The starting design is a helical minibinder set against a bacterial MarR family winged helix-turn-helix transcriptional regulator.

Target: MECDIDMLERINEGLRLIHKKQELILDKVLTPYEITSLQFRIIFKVHKYGAIRVSQLAHKVDVLPSSLTRMVDHLVKNELLQRGYDKEDRRAVVIELTEKGNEVFTQVMDVYIQTASQYNLEDMESGVVTFMDFMKKLDGTMEELHPEKTT

Starting binder: SPPATPEEVEEVKEIIAGLSDFQDKLAAIIAGLVLNSPKLSDEQKVRKLNFALRLAKDPANKKMIRLLIRLFKAGQKKGAKQLGKIVLSYVLF

Computed backbone of the complex, before any changes:
Amino acid sequence: MECDIDMLERINEGLRLIHKKQELILDKVLTPYEITSLQFRIIFKVHKYGAIRVSQLAHKVDVLPSSLTRMVDHLVKNELLQRGYDKEDRRAVVIELTEKGNEVFTQVMDVYIQTASQYNLEDMESGVVTFMDFMKKLDGTMEELHPEKTT
Amino acid sequence: SPPATPEEVEEVKEIIAGLSDFQDKLAAIIAGLVLNSPKLSDEQKVRKLNFALRLAKDPANKKMIRLLIRLFKAGQKKGAKQLGKIVLSYVLF
């Protein structure tokens, strides 16, 4: 009991710190490009999904449509994104990467990977094993709560 | 050392695109980071790549990580690092 609680807290703290570190790395990498981490996450989603409707993009990035519009306006002004219309529904605005936007995406990802690979990995294995063992135990608990209906 | 072949690059891209399970994605990320680490010795890299191989569940993912290990141990370190960067780029989105 007491040992399991300490392990859970260590795992959650580790995940929080990893996420925070990744955000700090991304923010640092993005400085020369004059875009925010949130704006880059928009570029990432557009790269992943291709030309995408504005409503779908707002959902994918989990932001209010008005906030998305302002961030997209900035990215369009900087020629990283462009607006168009869906071929099958001329009322639907789609967002896509420009050639410059794809170049920026590639450059940022390359620098991000180079920076992230400097993590100290010497002692990661025990933490990964502990985390995965916890996830397996959680899955077993969820099955006990919802037997037969989780198929 | 030689770069990864176009066939190796395309195989890795195809395998990564098919990964959906979190544990398999984590194994792939570990492999990519290990290959591109400036701090780990060659012996540490091999041990940690084998750890990533054991962590992976998907047979295609295991095949990919075995390829990375073979290239690294055969002295094709630049090819292995290149494939590792591709893995990281495609998994993170």
């Amino acid at each position: 009991m007491e040992c399991d609680i300490d392990m859970l807290e260590r795992i959650n703290e580790g995940l929080r710190l990893i996420h925070k570190k990744q955000e700090l790395i991304l923010d640092k990498v993005l400085t020369p490009y004059e875009i925010t981490s949130l704006q880059f996450r928009i570029i990432f989603k557009v790269h992943k999904y291709g030309a995408i409707r504005v409503s779908q993009l707002a959902h994918k990035v989990d932001v209010l449509p008005s906030s998305l519009t302002r961030m997209v306006d900035h990215l369009v002004k900087n020629e990283l994104l462009q607006r168009g219309y869906d071929k099958e529904d001329r009322r639907a605005v789609v967002i896509e990467l420009t050639e410059k936007g794809n170049e920026v995406f590639t450059q940022v990802m390359d620098v991000y990977i180079q920076t992230a690979s400097q993590y100290n990995l010497e002692d990661m294995e025990s933490g990964v094993v502990t985390f995965m063992d916890f996830m397996k135990k959680l899955d077993g608990t969820m099955e006990e709560l919802h037997p037969e209906k989780t198929t | 050392s030689p770069p990864a072949t176009p066939e190796e690059v395309e195989e890795v891209k195809e395998i990564i695109a098919g990964l959906s399970d979190f544990q398999d994605k984590l194994a792939a990320i570990i492999a990519g980071l290990v290959l591109n680490s400036p701090k780990l010795s060659d012996e540490q890299k091999v041990r940690k790549l084998n750890f990533a191989l054991r962590l992976a569940k998907d047979p295609a993912n295991k095949k990919m990580i075995r390829l990375l290990i073979r290239l690294f141990k055969a002295g094709q370190k630049k090819g292995a690092k290149q494939l590792g960067k591709i893995v990281l780029s495609y998994v993170l989105f």

Binder helix 2 lays F22, Q23, L26, I30 and L33 along the target's F131, M132, V128, A116 and L121, and the following loop meets target S117, Q118 and L121. From helix 3, binder K48 forms a salt bridge with target E125, while F51 covers target E125, V128 and V129. Binder K85 and L88 in helix 5 lean on target I113, and the terminal F93 rests on target F44. Every structure, gain, loss and neutral effect here is a computational estimate rather than a measurement.

In the first round, the binder substitutions L33->A/N36->P reduce predicted affinity, and the variant cannot be placed reliably. Alanine would give up much of leucine's contact with target A116 and L121. Proline, replacing an asparagine that only grazes target S117, could distort helix 2. Either may be responsible.

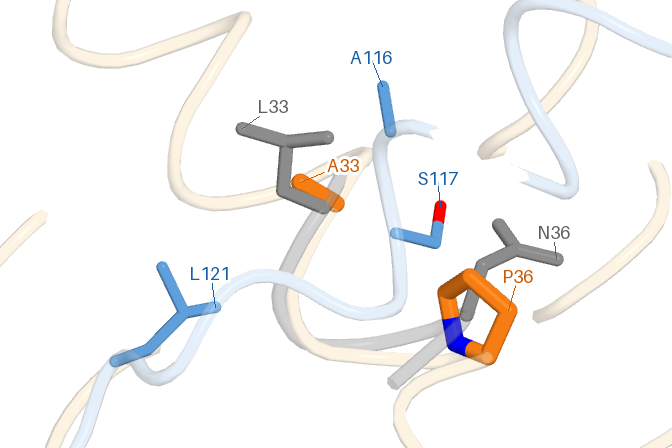
L33->A/N36->P near target A116, S117 and L121, with old side chains gray, new ones orange and target residues blue. Each close-up shows one of several predicted models, with close polar atoms joined by dashes; the discussion ignores those that don't recur across predictions.

Basically, F22->L/F93->V pushes modelled binding downward. The baseline has one phenylalanine against target F131 and the other against target F44. Both replacements stay hydrophobic but are smaller and lack a ring, which may explain why no dependable pose emerges.

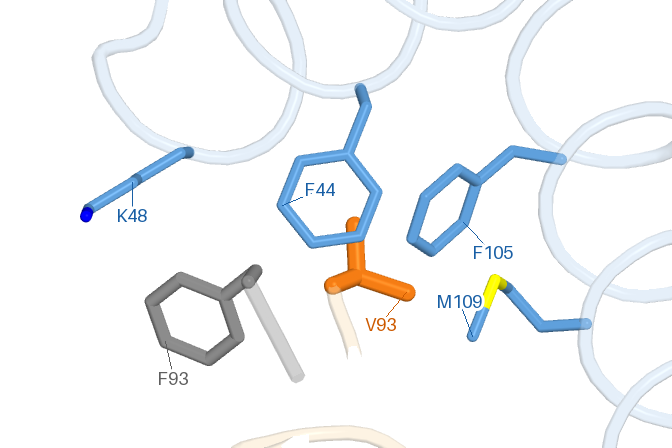
F93->V with target F44, K48, F105 and M109.

The predicted verdict on L26->T/K85->M/F93->K in the binder is weaker binding, with an uncertain placement. Threonine offers target V128 less nonpolar surface, methionine removes a charge beside target I113, and lysine brings a charge to target F44. Their separate effects are unknown.

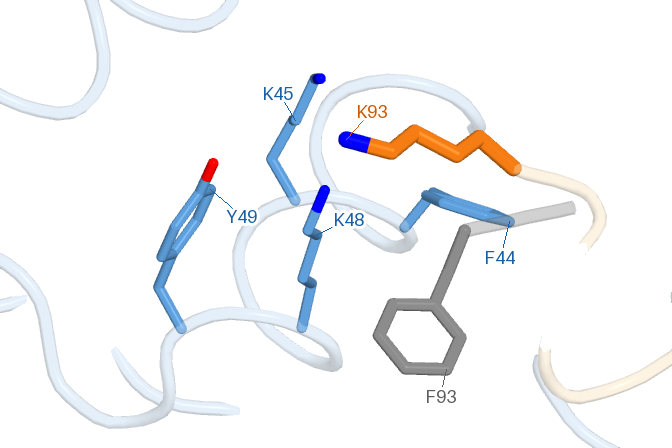
F93->K with target F44, K45, K48 and Y49.

In the V9->K/A17->K variant, the computed interaction with the target is strengthened. Neither helix 1 position makes a lasting target contact before or after, so the effect appears indirect. The pose shifts: binder I16 reaches target M142, binder L19 reaches target M135, and binder Q23 moves from target M132 to F131, while binder F51 leaves target E125. This variant becomes the baseline.

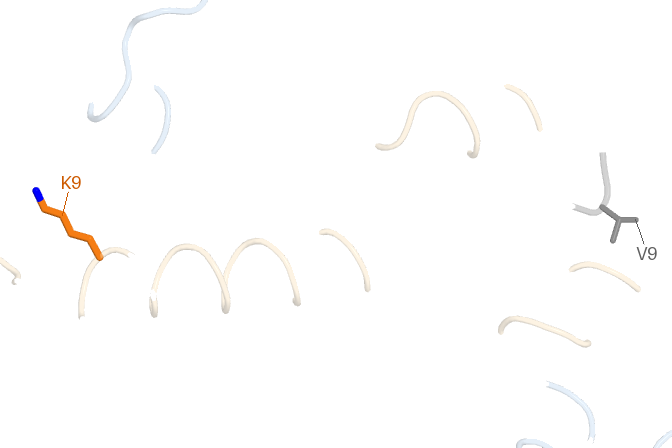
V9->K, with no target residue close enough to be drawn.

Predicted affinity after P38->M/L92->E stands below that of the baseline, and the binder's position becomes doubtful. P38 lies against target S117 and Q118, and L92 against target F44, M109 and Y112. A carboxylate probably suits that hydrophobic patch poorly, though losing proline could also loosen the loop.

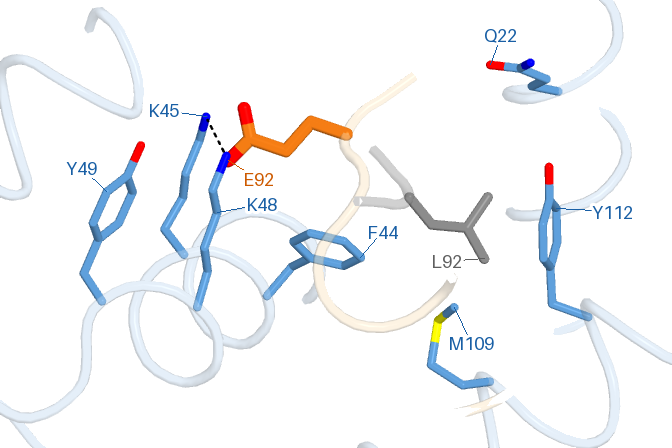
L92->E with target Q22, F44, K45, K48, Y49, M109 and Y112.

The S89->F substitution reduces predicted affinity. The serine, in helix 5, only brushes target F44, H47, F105 and M109. Those neighbors might seem to welcome a ring, yet the variant has no reliable pose, suggesting too little room for one.

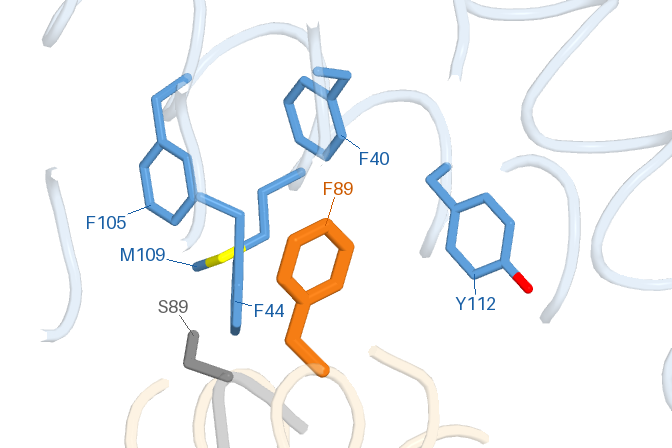
S89->F with target F40, F44, F105, M109 and Y112.

In the next round, F22->L/I30->W leaves modelled binding about where it was. Leucine keeps the contacts with target L15 and F131 but loses I18. Tryptophan reaches target L121, M124 and E125, where isoleucine had no persistent partner. Binder L26, S89 and Y90 also gain contacts, but L92 leaves target F44 and M109, and binder S37 loses its hydrogen bond to target S117. Gains and losses seem to cancel, and the baseline stays.

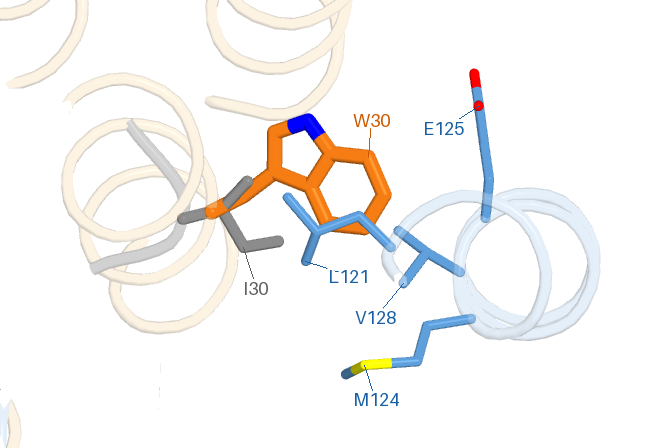
I30->W with target L121, M124, E125 and V128.

For K13->Q/F93->Y, the computed verdict is much weaker binding, without a credible pose. In the baseline, K13 touches target M142. F93 sits among target Q22, L26, F40, F44 and Y112, with its backbone hydrogen-bonded to target K45. Tyrosine's hydroxyl may fit this largely nonpolar pocket badly, but the glutamine could contribute too.

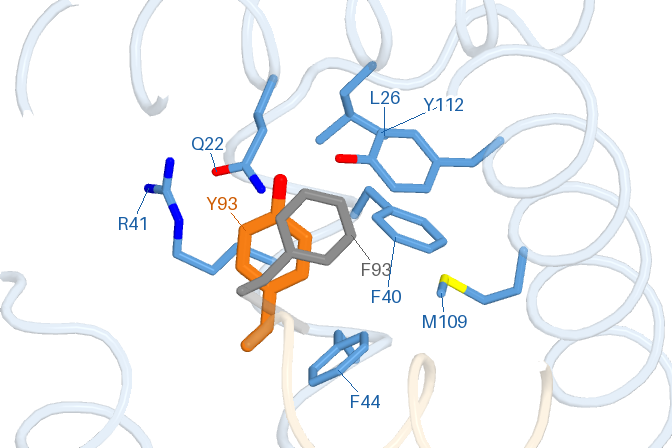
F93->Y with target Q22, L26, F40, R41, F44, M109 and Y112.

In the L88->F/F93->I variant, the predicted interaction is greatly weakened and the placement unresolved. A ring at 88 may crowd target I113, where leucine sits, while branched isoleucine is unlikely to fill the pocket as the flat F93 ring does.

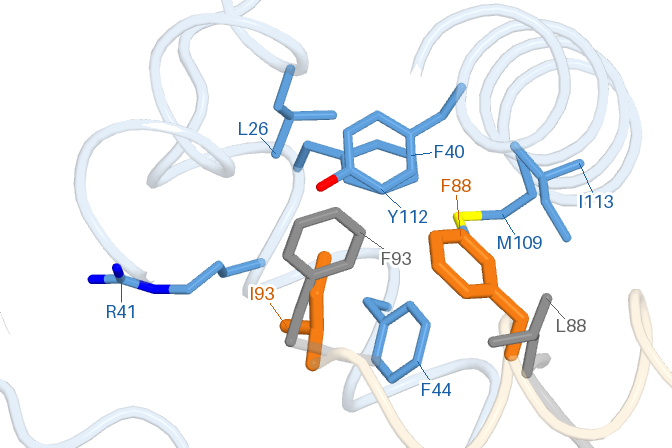
L88->F/F93->I with target L26, F40, R41, F44, M109, Y112 and I113.

Expected affinity after L33->N stands far below the baseline's, and no convincing pose remains. L33 rests against target A116 and hydrogen-bonds through its backbone to target S117. Asparagine has the same backbone groups, so the likely cost is a polar amide, less suited to a helix, in a nonpolar spot. This also fits the earlier loss involving alanine.

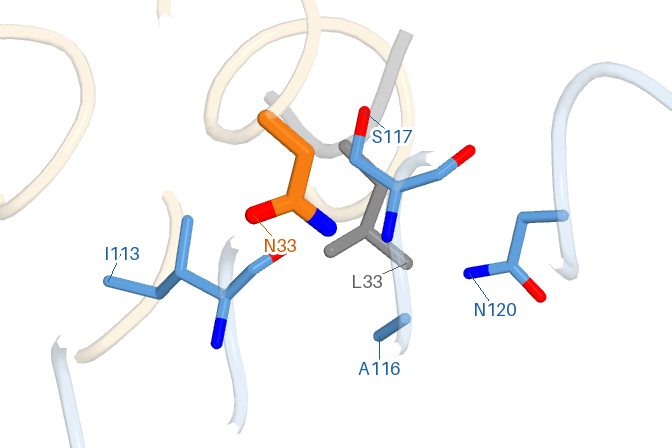
L33->N with target I113, A116, S117 and N120.

The S37->G substitution lowers predicted affinity and leaves the binding mode uncertain. This loop serine touches target S117 and hydrogen-bonds to its backbone. Glycine removes the hydroxyl and adds flexibility. Since the bond also disappears in the neutral F22->L/I30->W variant, loop shape may matter as well.

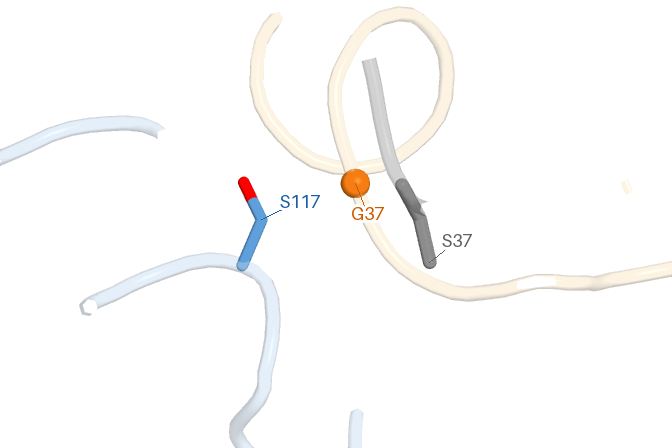
S37->G with target S117.

F22->M/L88->I pushes computed binding downward, with no trustworthy arrangement of the chains. Flexible methionine replaces a ring lying against target L15, I18 and F131, and isoleucine changes the branching next to target I113. Both are hydrophobic, so shape is a plausible cause at either site.

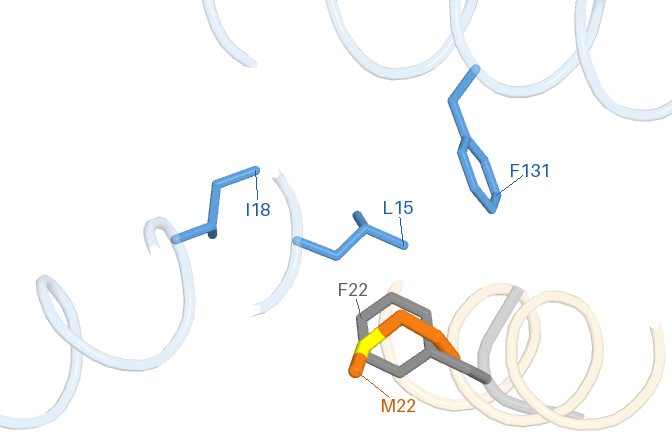
F22->M with target L15, I18 and F131.

The predicted verdict on L88->F/F93->A is a loss of affinity, again without a settled pose. Alanine would leave the pocket around target F40, F44 and Y112 mostly empty. The drop is smaller than with L88->F/F93->I, so missing bulk alone seems an incomplete explanation, and the shared ring beside target I113 remains a suspect.

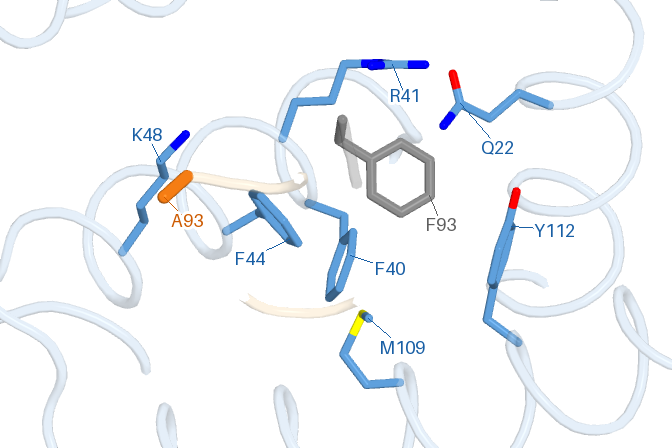
F93->A with target Q22, F40, R41, F44, K48, M109 and Y112.

In the V34->D/F93->W variant, the modelled interaction is sharply weakened and the pose is unclear. Aspartate puts a charge into helix 2 where valine skims target L121. Tryptophan remains aromatic but may be too large for the F93 pocket.

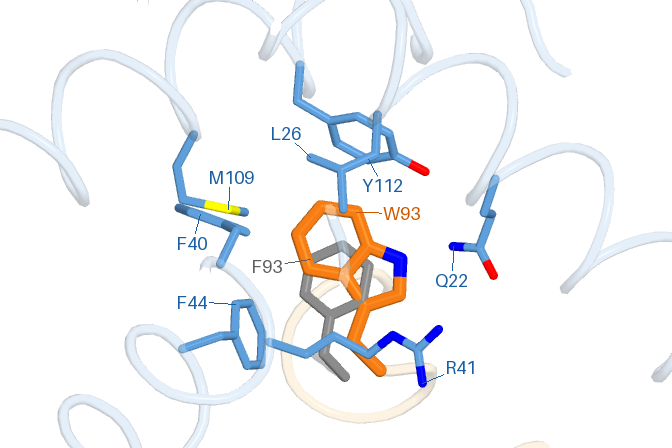
F93->W with target Q22, L26, F40, R41, F44, M109 and Y112.

Predicted affinity after S89->N stands above that of the baseline. Asparagine makes a definite contact with target F105, which serine only brushed. Binder Y90 now meets target H47 and K48, and the backbone of binder L92 hydrogen-bonds to target Q22. Given the phenylalanine result, a modest polar side chain seems to fill this space without crowding it. The substitution is carried forward.

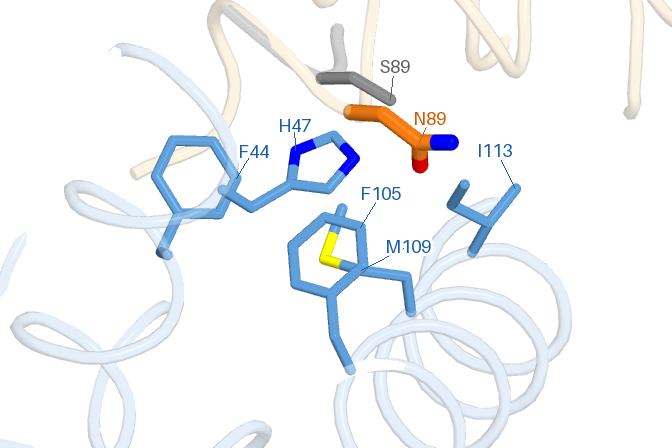
S89->N with target F44, H47, F105, M109 and I113.

The F22->W/N36->H substitutions enhance predicted affinity. Tryptophan keeps target L15 and F131 as partners. Histidine keeps asparagine's contact with target I113 and adds a backbone hydrogen bond to target S117, while binder L33 trades its own bond to that residue for a packing contact. Binder K85 gains a salt bridge with target D110, though binder I16 and L19 lose target M142 and M135. Neither substitution can be credited alone, and both enter the baseline.

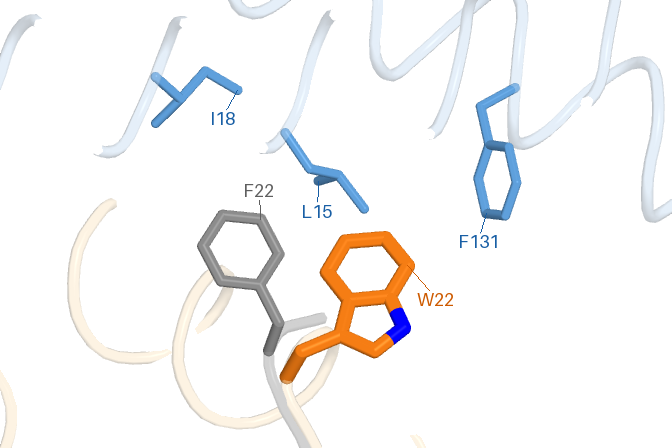
F22->W with target L15, I18 and F131.

E8->Q/K9->V/I16->A pushes modelled binding upward and is kept. None of these helix 1 residues holds a sustained target contact before or after. Binder K85 gains contact with target I113, but the contacts do not really explain the improvement. Position 9 returns to valine, so lysine is not required there.

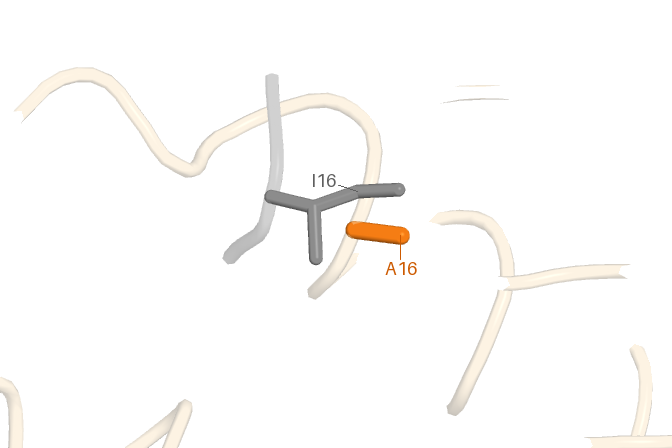
I16->A, with no target residue close enough to be drawn.

That variant is the best overall, with a confidently modelled interface and far stronger predicted binding than the start. Its net substitutions are E8->Q/I16->A/A17->K/F22->W/N36->H/S89->N.

Final binder: SPPATPEQVEEVKEIAKGLSDWQDKLAAIIAGLVLHSPKLSDEQKVRKLNFALRLAKDPANKKMIRLLIRLFKAGQKKGAKQLGKIVLNYVLF

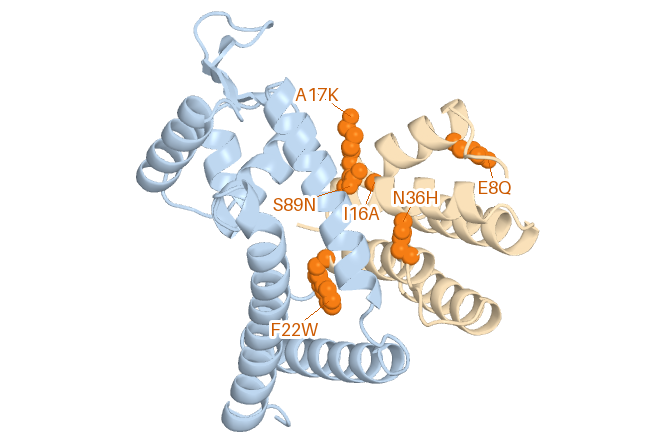
The final complex, with the target pale blue, the binder pale orange and side chains that differ from the start as orange spheres.

The predictions favor a binder whose tail fills the hydrophobic site around target F40, F44, M109 and Y112, with leucine at 92 and phenylalanine at 93. Every variant replacing either fares worse, although each carries another substitution too. Just before the tail, they favor asparagine at 89 against target F105, with binder Y90 beside target H47 and K48.

Along helix 2, the favored design has a large aromatic at 22 against target F131 and M132, and aliphatic residues at 26, 30 and 33 against target V128, M124 and A116. Binder F51 and L55 extend the cover over target V128, and binder L88 and H36 meet target I113. Around these patches, the modelled complex pairs binder K48 with target E125 and binder K85 with target D110, and hydrogen-bonds to target S117, Q118 and E122. Binder K25 remains near target K48, a like-charge pairing left untested.

The clearest things to avoid, each predicted to weaken binding on its own, are asparagine at 33, glycine at 37 and phenylalanine at 89. Charges in the hydrophobic tail and changes to L88 are disfavored on less direct evidence. Helix 1 can influence predicted affinity from positions away from the target, but offers no simple side-chain rule.